# Side-chain preferences of a nanobody modelled against GldC

The starting design is a 112-residue nanobody that rests its CDR1 and CDR3 loops on a mostly helical surface of GldC, a gliding motility protein from Bacteroidota. Every structure here is computed, and each reported effect reflects how favorably the predicted interface is rated, with nothing measured.

Target sequence: MWFTVKIQAFSQGTRLCTIKDWLNSCQIYLIPMAKKSQIHIDIELGEDQIPDTISWHATDSTASEPQTSKALMLSLWDPHYRETMRIDLWTREMTLEEMNVFMFQTFMTMADTYKKANNDEKLAASIRDFAVSFGEKTQVIKKT

Starting binder: EVQLVESGGGLVQAGGSLRLSCVASGIDVDILNLAWYRQPPGNERDWVATIFGGRIYYADSVKGRFTVSRDNAKNTLYLQMNSLEPEDTATYYCWDKFFDIWGQGTLVTVSS

A model of the two together, with the target as the first chain:
């Protein structure tokens, strides 16, 4: 079986700082109303339903052309069912070594996201500790 | 163990140029989230530039004068500093956000 999957997503406005207890380092306040933002993701599937090509572009991007990617991890919070919905895809050309780097960087940036969202440095550091352990076991962090 | 070592600092006249190096070990330099910081004498560390993937950001004070680049074959991050001013005098550090590690620093002195 085969098909082309087109994923269209949009978001309203981005908040860079969420917590007001900073006094002044960063404050929650009205960000100017964002215009409609869209992310377009085109996925070409082979006849075996494995992605051959992932391309994407965003209306807020300065790039004039769609960008190619070998992997995608998309997480969507459904507040009605209290469920995180996942779309995880990678192309046929994605290597094991690339997947390990991709996962390592994903864990590291998730720690940063958690710190920004919840201002909890200790738990963010625990996520980074796991990412380091992952990197060591997968040899993304090279042994000396 | 992931380590960063800076080099290339020295004395240079105003208007001159200097290239700093930051050699990474223990991990490929191009998968890190790296930054340059500088600490002027008697002051706090100031952010200079960041590179992560293909995205490069500069502080306003250095935009147009400083350029960040990487050489993956040498596992090295560079800071090319042009049109140097006495206010650029500082110890320059490279820093990795993922591991939260700093190099030892390299001193740049810009004379008038």
């Amino acid at each position: 079986m085969w098909f082309t999957v087109k994923i269209q997503a949009f978001s309203q406005g981005t908040r860079l700082c969420t917590i007001k207890d900073w006094l002044n380092s960063c404050q929650i306040y009205l960000i100017p109303m964002a215009k409609k933002s869209q992310i377009h993701i085109d996925i070409e599937l082979g006849e075996d339903q494995i992605p051959d090509t992932i391309s994407w572009h965003a209306t807020d991007s300065t790039a004039s052309e769609p960008q190619t990617s070998k992997a995608l991890m998309l997480s969507l919070w459904d507040p009605h069912y209290r469920e995180t919905m996942r779309i995880d895809l990678w192309t046929r050309e994605m290597t094991l070594e690339e997947m390990n780097v991709f996962m390592f960087q994903t864990f590291m940036t998730m720690a940063d996201t958690y710190k920004k969202a919840n201002n909890d440095e200790k738990l963010a550091a625990s996520i980074r500790d796991f990412a380091v352990s992952f990197g060591e076991k997968t040899q993304v962090i090279k042994k000396t | 163990e992931v380590q960063l070592v800076e080099s290339g600092g020295g004395l240079v006249q105003a208007g001159g140029s200097l290239r700093l190096s930051c050699v990474a070990s223990g991990i490929d330099v191009d998968i890190l989230n790296l930054a340059w910081y500088r600490q002027p004498p008697g002051n706090e560390r100031d952010w200079v530039a960041t590179i992560f993937g293909g995205r490069i950001y500069y502080a306003d004070s250095v935009k147009g004068r400083f350029t960040v680049s990487r050489d993956n074959a040498k596992n090295t991050l560079y800071l090319q500093m042009n049109s140097l001013e006495p206010e650029d005098t500082a110890t320059y550090y490279c820093w990795d956000k993922f591991f939260d590690i700093w190099g030892q620093g390299t001193l740049v002195t810009v004379s008038s």

Numbering is sequential along each chain, without an antibody scheme, and edits always refer to the binder. In CDR1, binder G26 and D28 engage target K142, while I27 and I31 lie against nonpolar side chains. Binder F52 in CDR2 meets target Q105. In CDR3, F98 and F99 cover a largely hydrophobic patch, and K97 pairs with target D112. This design is the first baseline.

## 1. F52W and K97E

Binder F52 rests on target Q105, while K97 forms a salt bridge with target D112, close to the like-charged K116. Predicted affinity decreases, and no reliable pose emerges. The larger ring or a carboxylate facing D112 could be responsible, but the two effects cannot be separated.

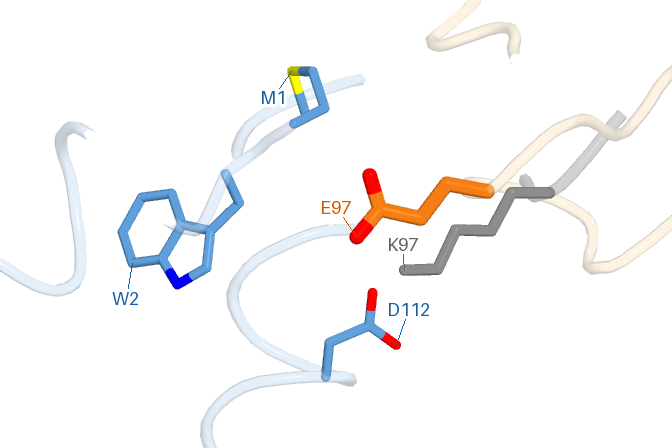
K97E near target M1, W2 and D112, with the old side chain in gray, the new one in orange and target residues in blue. Dashes in these pictures mark polar contacts in a single prediction; the description keeps to bonds found in a majority of the models.

## 2. D28W, I31Q and F98W

Binder D28 pairs with target K142, I31 touches V101 and hydrogen-bonds through its backbone to Q105, and F98 lies on Q105, M108 and T109. The variant is predicted to bind more weakly and cannot be placed with confidence. Lost charge, added polarity and extra bulk are all possible causes.

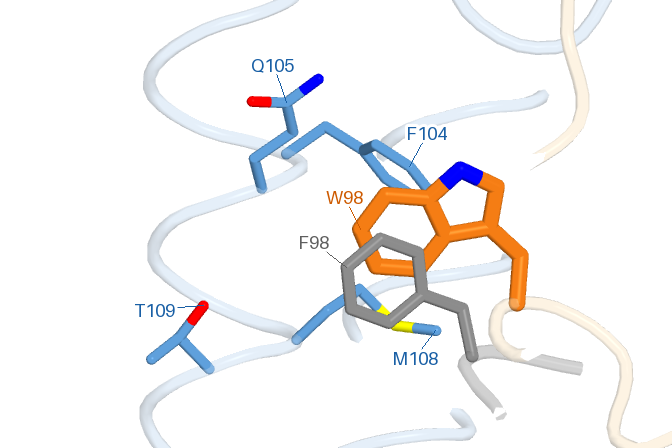
F98W with target F104, Q105, M108 and T109.

## 3. F98L and D100H

Binder F98 covers target Q105, M108 and T109, whereas D100 has no stable partner. Predicted affinity increases, and both edits enter the baseline.

In a shifted pose, L98 sits on target F104, Q105 and M108, with a backbone hydrogen bond to R128. H100 lies against D112 and hydrogen-bonds to it and to R128. Binder I31 gains nonpolar contacts, while I27 leaves target F104 and F99 leaves V132. Leucine may fit the patch better, and histidine replaces an acid near the acidic D112, but neither edit can be credited alone.

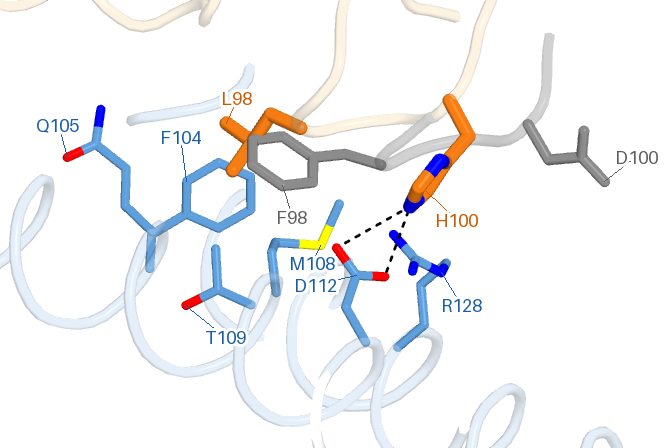
F98L and D100H with target F104, Q105, M108, T109, D112 and R128.

## 4. I31L and L98H

Binder I31 now contacts target V101, F104, Q105 and V140, and L98 shares F104 and Q105 while also reaching M108. Predicted affinity decreases sharply, leaving no dependable pose. A polar imidazole may suit this oily patch poorly, although the altered branching at 31 could also matter.

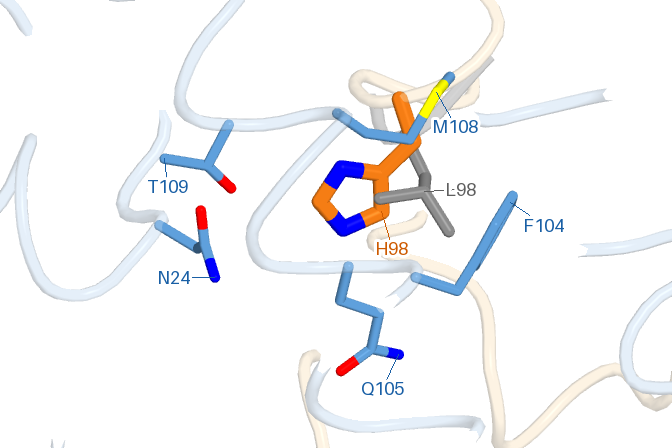
L98H with target N24, F104, Q105, M108 and T109.

## 5. N33W, K97A and L98V

Binder N33 has no steady contact, K97 now only grazes target N24, S25 and D112, and L98 occupies the F104–M108 patch. The variant is predicted to bind much more weakly, and its placement is uncertain. Shortening two CDR3 side chains may remove support, or the tryptophan may not fit.

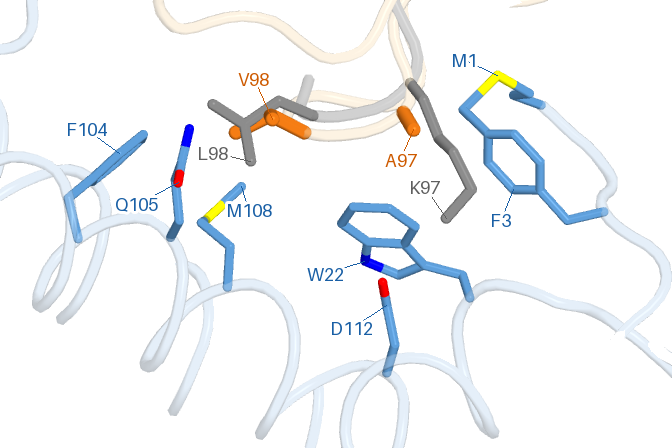
L98V and K97A with target M1, F3, W22, F104, Q105, M108 and D112.

## 6. I31T, K97L and H100P

Binder I31 nestles among target V101, F104, Q105 and V140, K97 is peripheral, and H100 bonds to D112 and R128. A large decrease in predicted affinity follows, without a credible pose. Proline cannot supply those hydrogen bonds and restricts the backbone, while threonine offers less nonpolar surface; either might contribute.

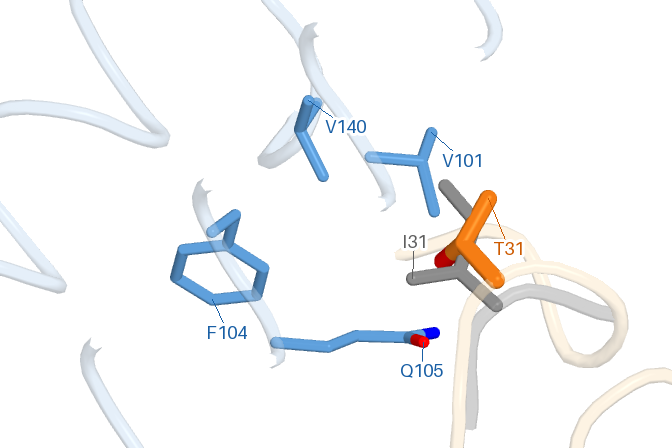
I31T with target V101, F104, Q105 and V140.

## 7. G26R

Binder G26 makes only a backbone-to-backbone hydrogen bond with target K142. With arginine here, the design is predicted to bind more tightly, and the edit joins the baseline.

R26 keeps that bond, adds another to the K142 backbone, lies along target I141 and forms a salt bridge with E136. Binder I27 trades V140 for F104, and I31 loses some packing. The gain probably comes from a long side chain whose stem covers a nonpolar residue while its charged tip reaches an acid.

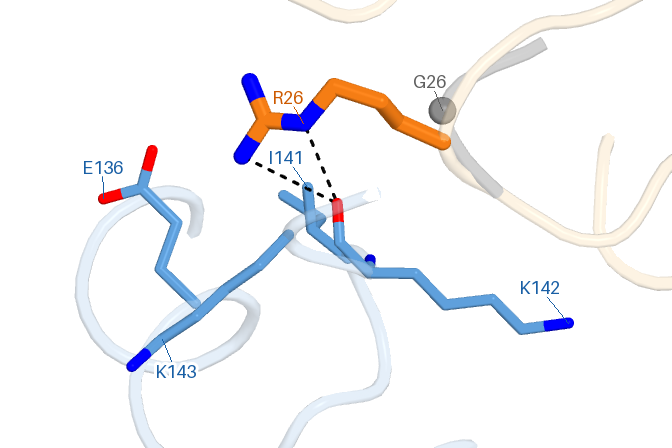
G26R with target E136, I141, K142 and K143.

## 8. D28E, F99V and H100N

Binder D28 pairs with target K142, F99 spans F104, M108 and I141, and H100 bonds to D112. Predicted affinity decreases. E28 scarcely meets K142, V99 no longer reaches I141, and N100 loses D112 and only brushes R128. Binder K97 recovers its salt bridge to D112, which apparently does not offset these losses.

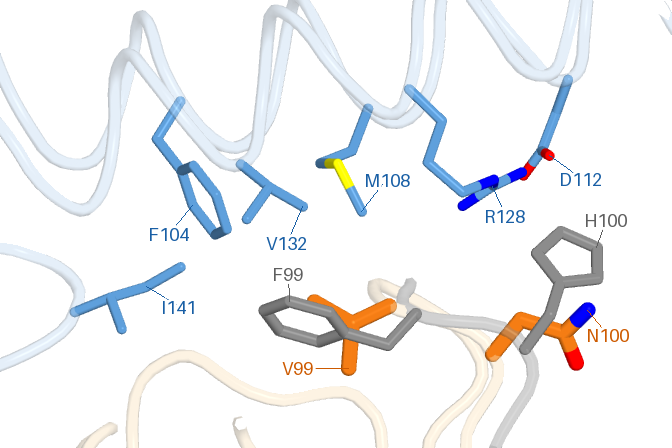
F99V and H100N with target F104, M108, D112, R128, V132 and I141.

## 9. I27A and I31L

Binder I27 leans on target F104, and I31 touches V101 and bonds to Q105. The pair is predicted to bind far more weakly, with no trustworthy pose. Alanine may be too short to reach F104. I31L also appears in variant 4, which raises suspicion of leucine here without isolating it.

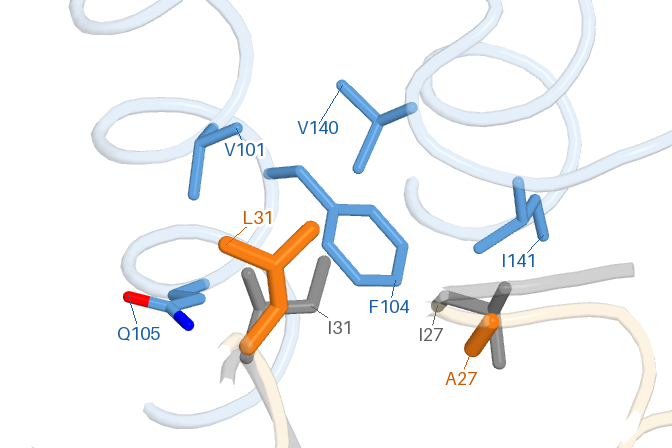
I31L and I27A with target V101, F104, Q105, V140 and I141.

## 10. Y57R and L98S

Binder Y57 skims target L23 and T62, while L98 contacts F104, Q105 and M108. Predicted affinity decreases steeply. R57 finds no lasting partner, and S98 retains only M108. Binder H100 stops packing on D112, although a few contacts appear elsewhere. The small, polar serine is the likelier cause, since it leaves much of the patch uncovered.

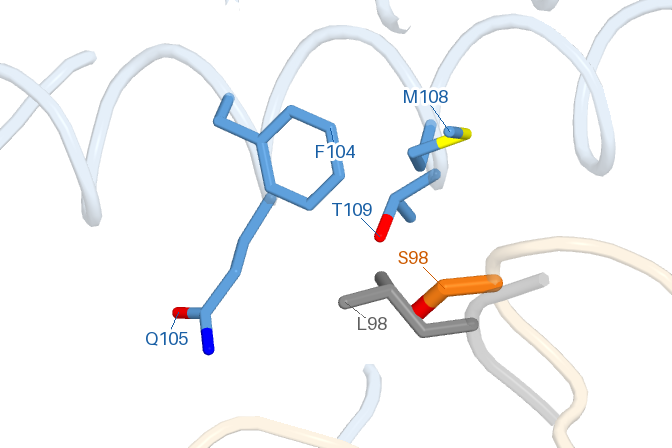
L98S with target F104, Q105, M108 and T109.

## 11. K97E

In this baseline, binder K97 makes only glancing contact with target D112. Predicted affinity is essentially unchanged, and the edit is not kept. E97 is just as marginal, though H100 loses its packing on D112. Charge at 97 seems to matter little in this pose, which need not hold for variant 1, where the salt bridge is present beforehand.

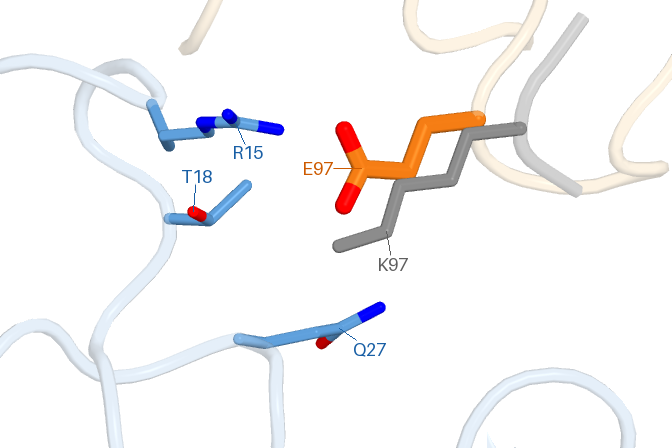
K97E with target R15, T18 and Q27.

## 12. L98V

Binder L98 lies across target F104, Q105 and M108. The valine variant is predicted to bind more weakly. V98 keeps F104 and M108 but misses Q105, and binder I27 comes off F104. Hydrophobicity alone appears insufficient without leucine's reach.

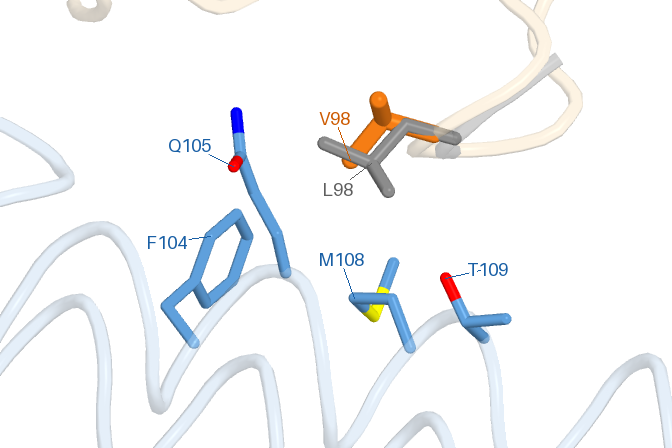
L98V with target F104, Q105, M108 and T109.

## 13. R55S and Y57I

Binder R55 lightly brushes target A63 and Q67, as Y57 does L23 and T62. Predicted affinity stays about level, and the baseline stands. Neither new residue holds a contact, although binder R26 picks up target T144. These CDR2 side chains probably contribute little in this pose.

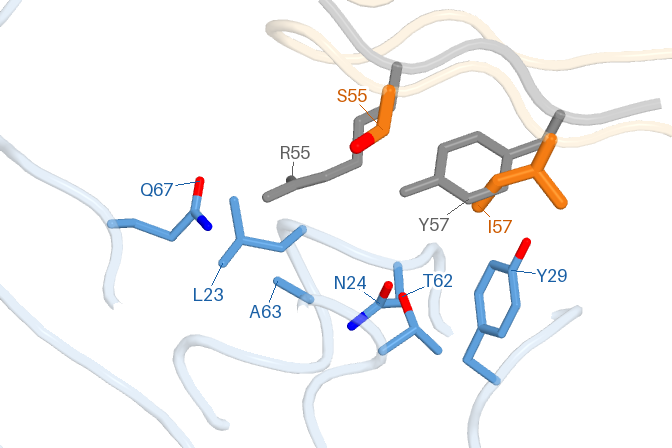
R55S and Y57I with target L23, N24, Y29, T62, A63 and Q67.

## 14. L98M

The edit replaces binder L98, which touches target F104, Q105 and M108, with an unbranched chain. Predicted affinity decreases. M98 keeps Q105 and M108 but loses F104, and H100 no longer packs against D112. Taken with valine, this suggests that leucine's length and branching together let it meet all three partners.

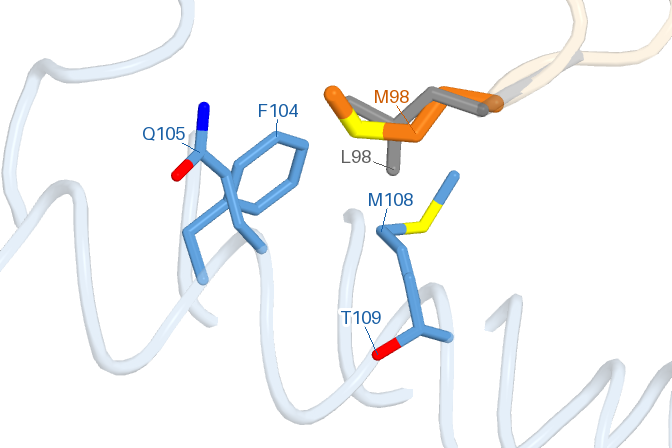
L98M with target F104, Q105, M108 and T109.

## 15. I27R and D28N

Binder I27 contacts target F104, and D28 forms a salt bridge with K142. The design is predicted to bind much more weakly, and no convincing pose remains. The edits put a charge at a nonpolar contact and neutralize an ion pair. As in variant 9, replacing I27 accompanies a large loss, though its share is unknown.

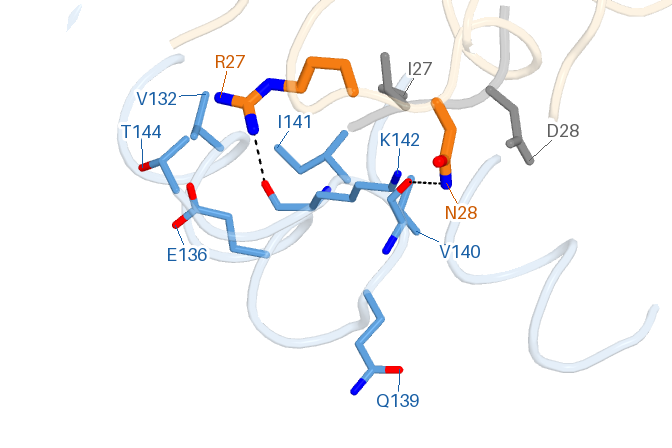
I27R and D28N with target V132, E136, Q139, V140, I141, K142 and T144.

## 16. D28E, N33Y and R55E

Binder D28 pairs with target K142, N33 lacks a steady partner, and R55 grazes A63 and Q67. Predicted affinity increases, and all three edits pass into the baseline.

The pose shifts, Y33 settles against target Q105, and binder K97 regains its salt bridge with D112. E28 hardly touches K142, and E55 has no stable contact. The new aromatic packing is a plausible source of the gain, but no variant isolates it. The K97 bridge also forms in variant 8, so it does not ensure improvement.

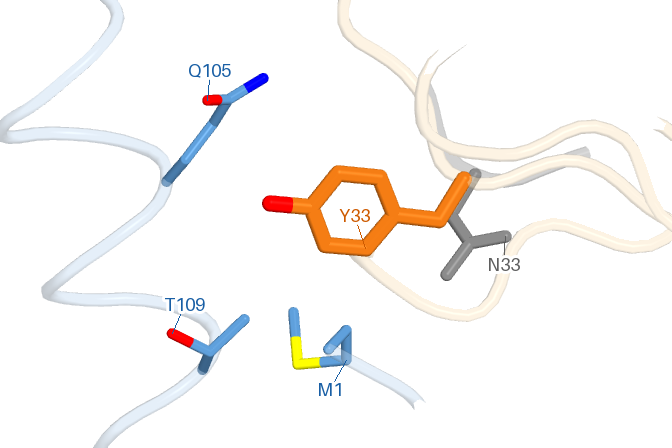
N33Y with target M1, Q105 and T109.

## 17. R26G and F99L

Binder R26 engages target E136, I141 and K142, while F99 spans F104, M108 and I141. Predicted affinity decreases greatly, and the baseline is retained. The pose moves, with G26 keeping only its backbone bond to K142 and L99 only M108. Binder I31 gains F104, but H100 loses its packing on D112. Losing arginine probably reverses the benefit seen in variant 7, and the smaller residue at 99 may add to the cost.

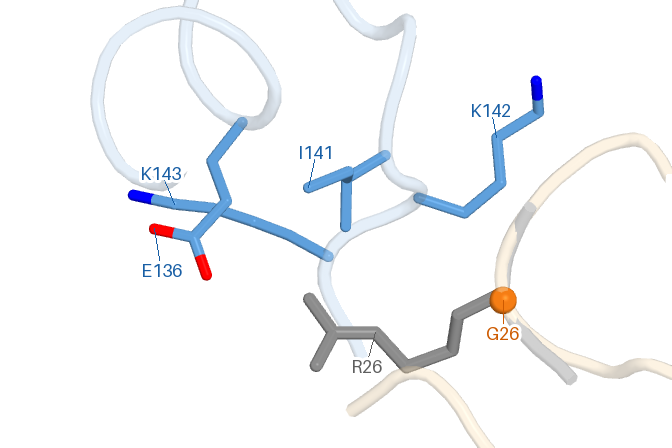
R26G with target E136, I141, K142 and K143.

## The best design and what the target favors

Variant 16 is the best overall, carrying G26R, D28E, N33Y, R55E, F98L and D100H. It is predicted to bind far more tightly than the start, with a moderately confident interface.

Final binder: EVQLVESGGGLVQAGGSLRLSCVASRIEVDILYLAWYRQPPGNERDWVATIFGGEIYYADSVKGRFTVSRDNAKNTLYLQMNSLEPEDTATYYCWDKLFHIWGQGTLVTVSS

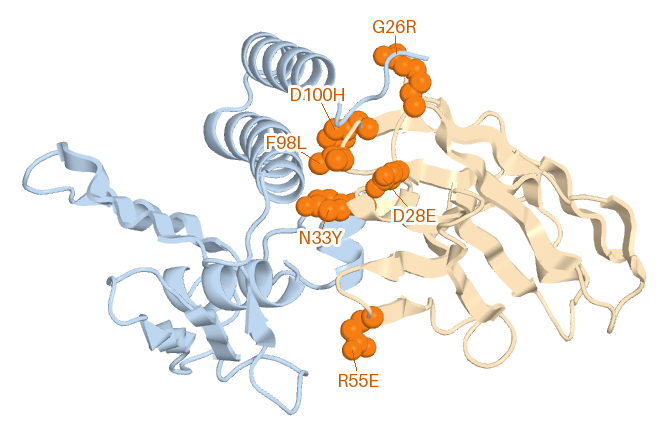
The final complex, with the target in pale blue, the binder in pale orange and side chains that differ from the start as orange spheres.

The predictions favor a nonpolar core on target F104, M108 and I141, with polar contacts around it. The clearest evidence, from single edits, supports arginine at binder position 26, reaching target E136 and the K142 backbone, and leucine at 98 over valine or methionine. Combined edits suggest keeping isoleucines at 27 and 31 against target F104 and V101, phenylalanine at 99 to reach I141, histidine at 100 to bond with D112, and tyrosine at 33 beside Q105.

In the final pose, binder W47, T50, Y57 and K97 also contact the target helix spanning I19 to L23, although these contacts are untested there. Positions 55, 57 and 97 tolerate some change in an earlier pose, and the salt bridge from 28 appears dispensable. The predictions argue against shrinking the core side chains, placing polar or charged groups at 27, 31 or 98, and assuming that one hydrophobic residue can stand in for another.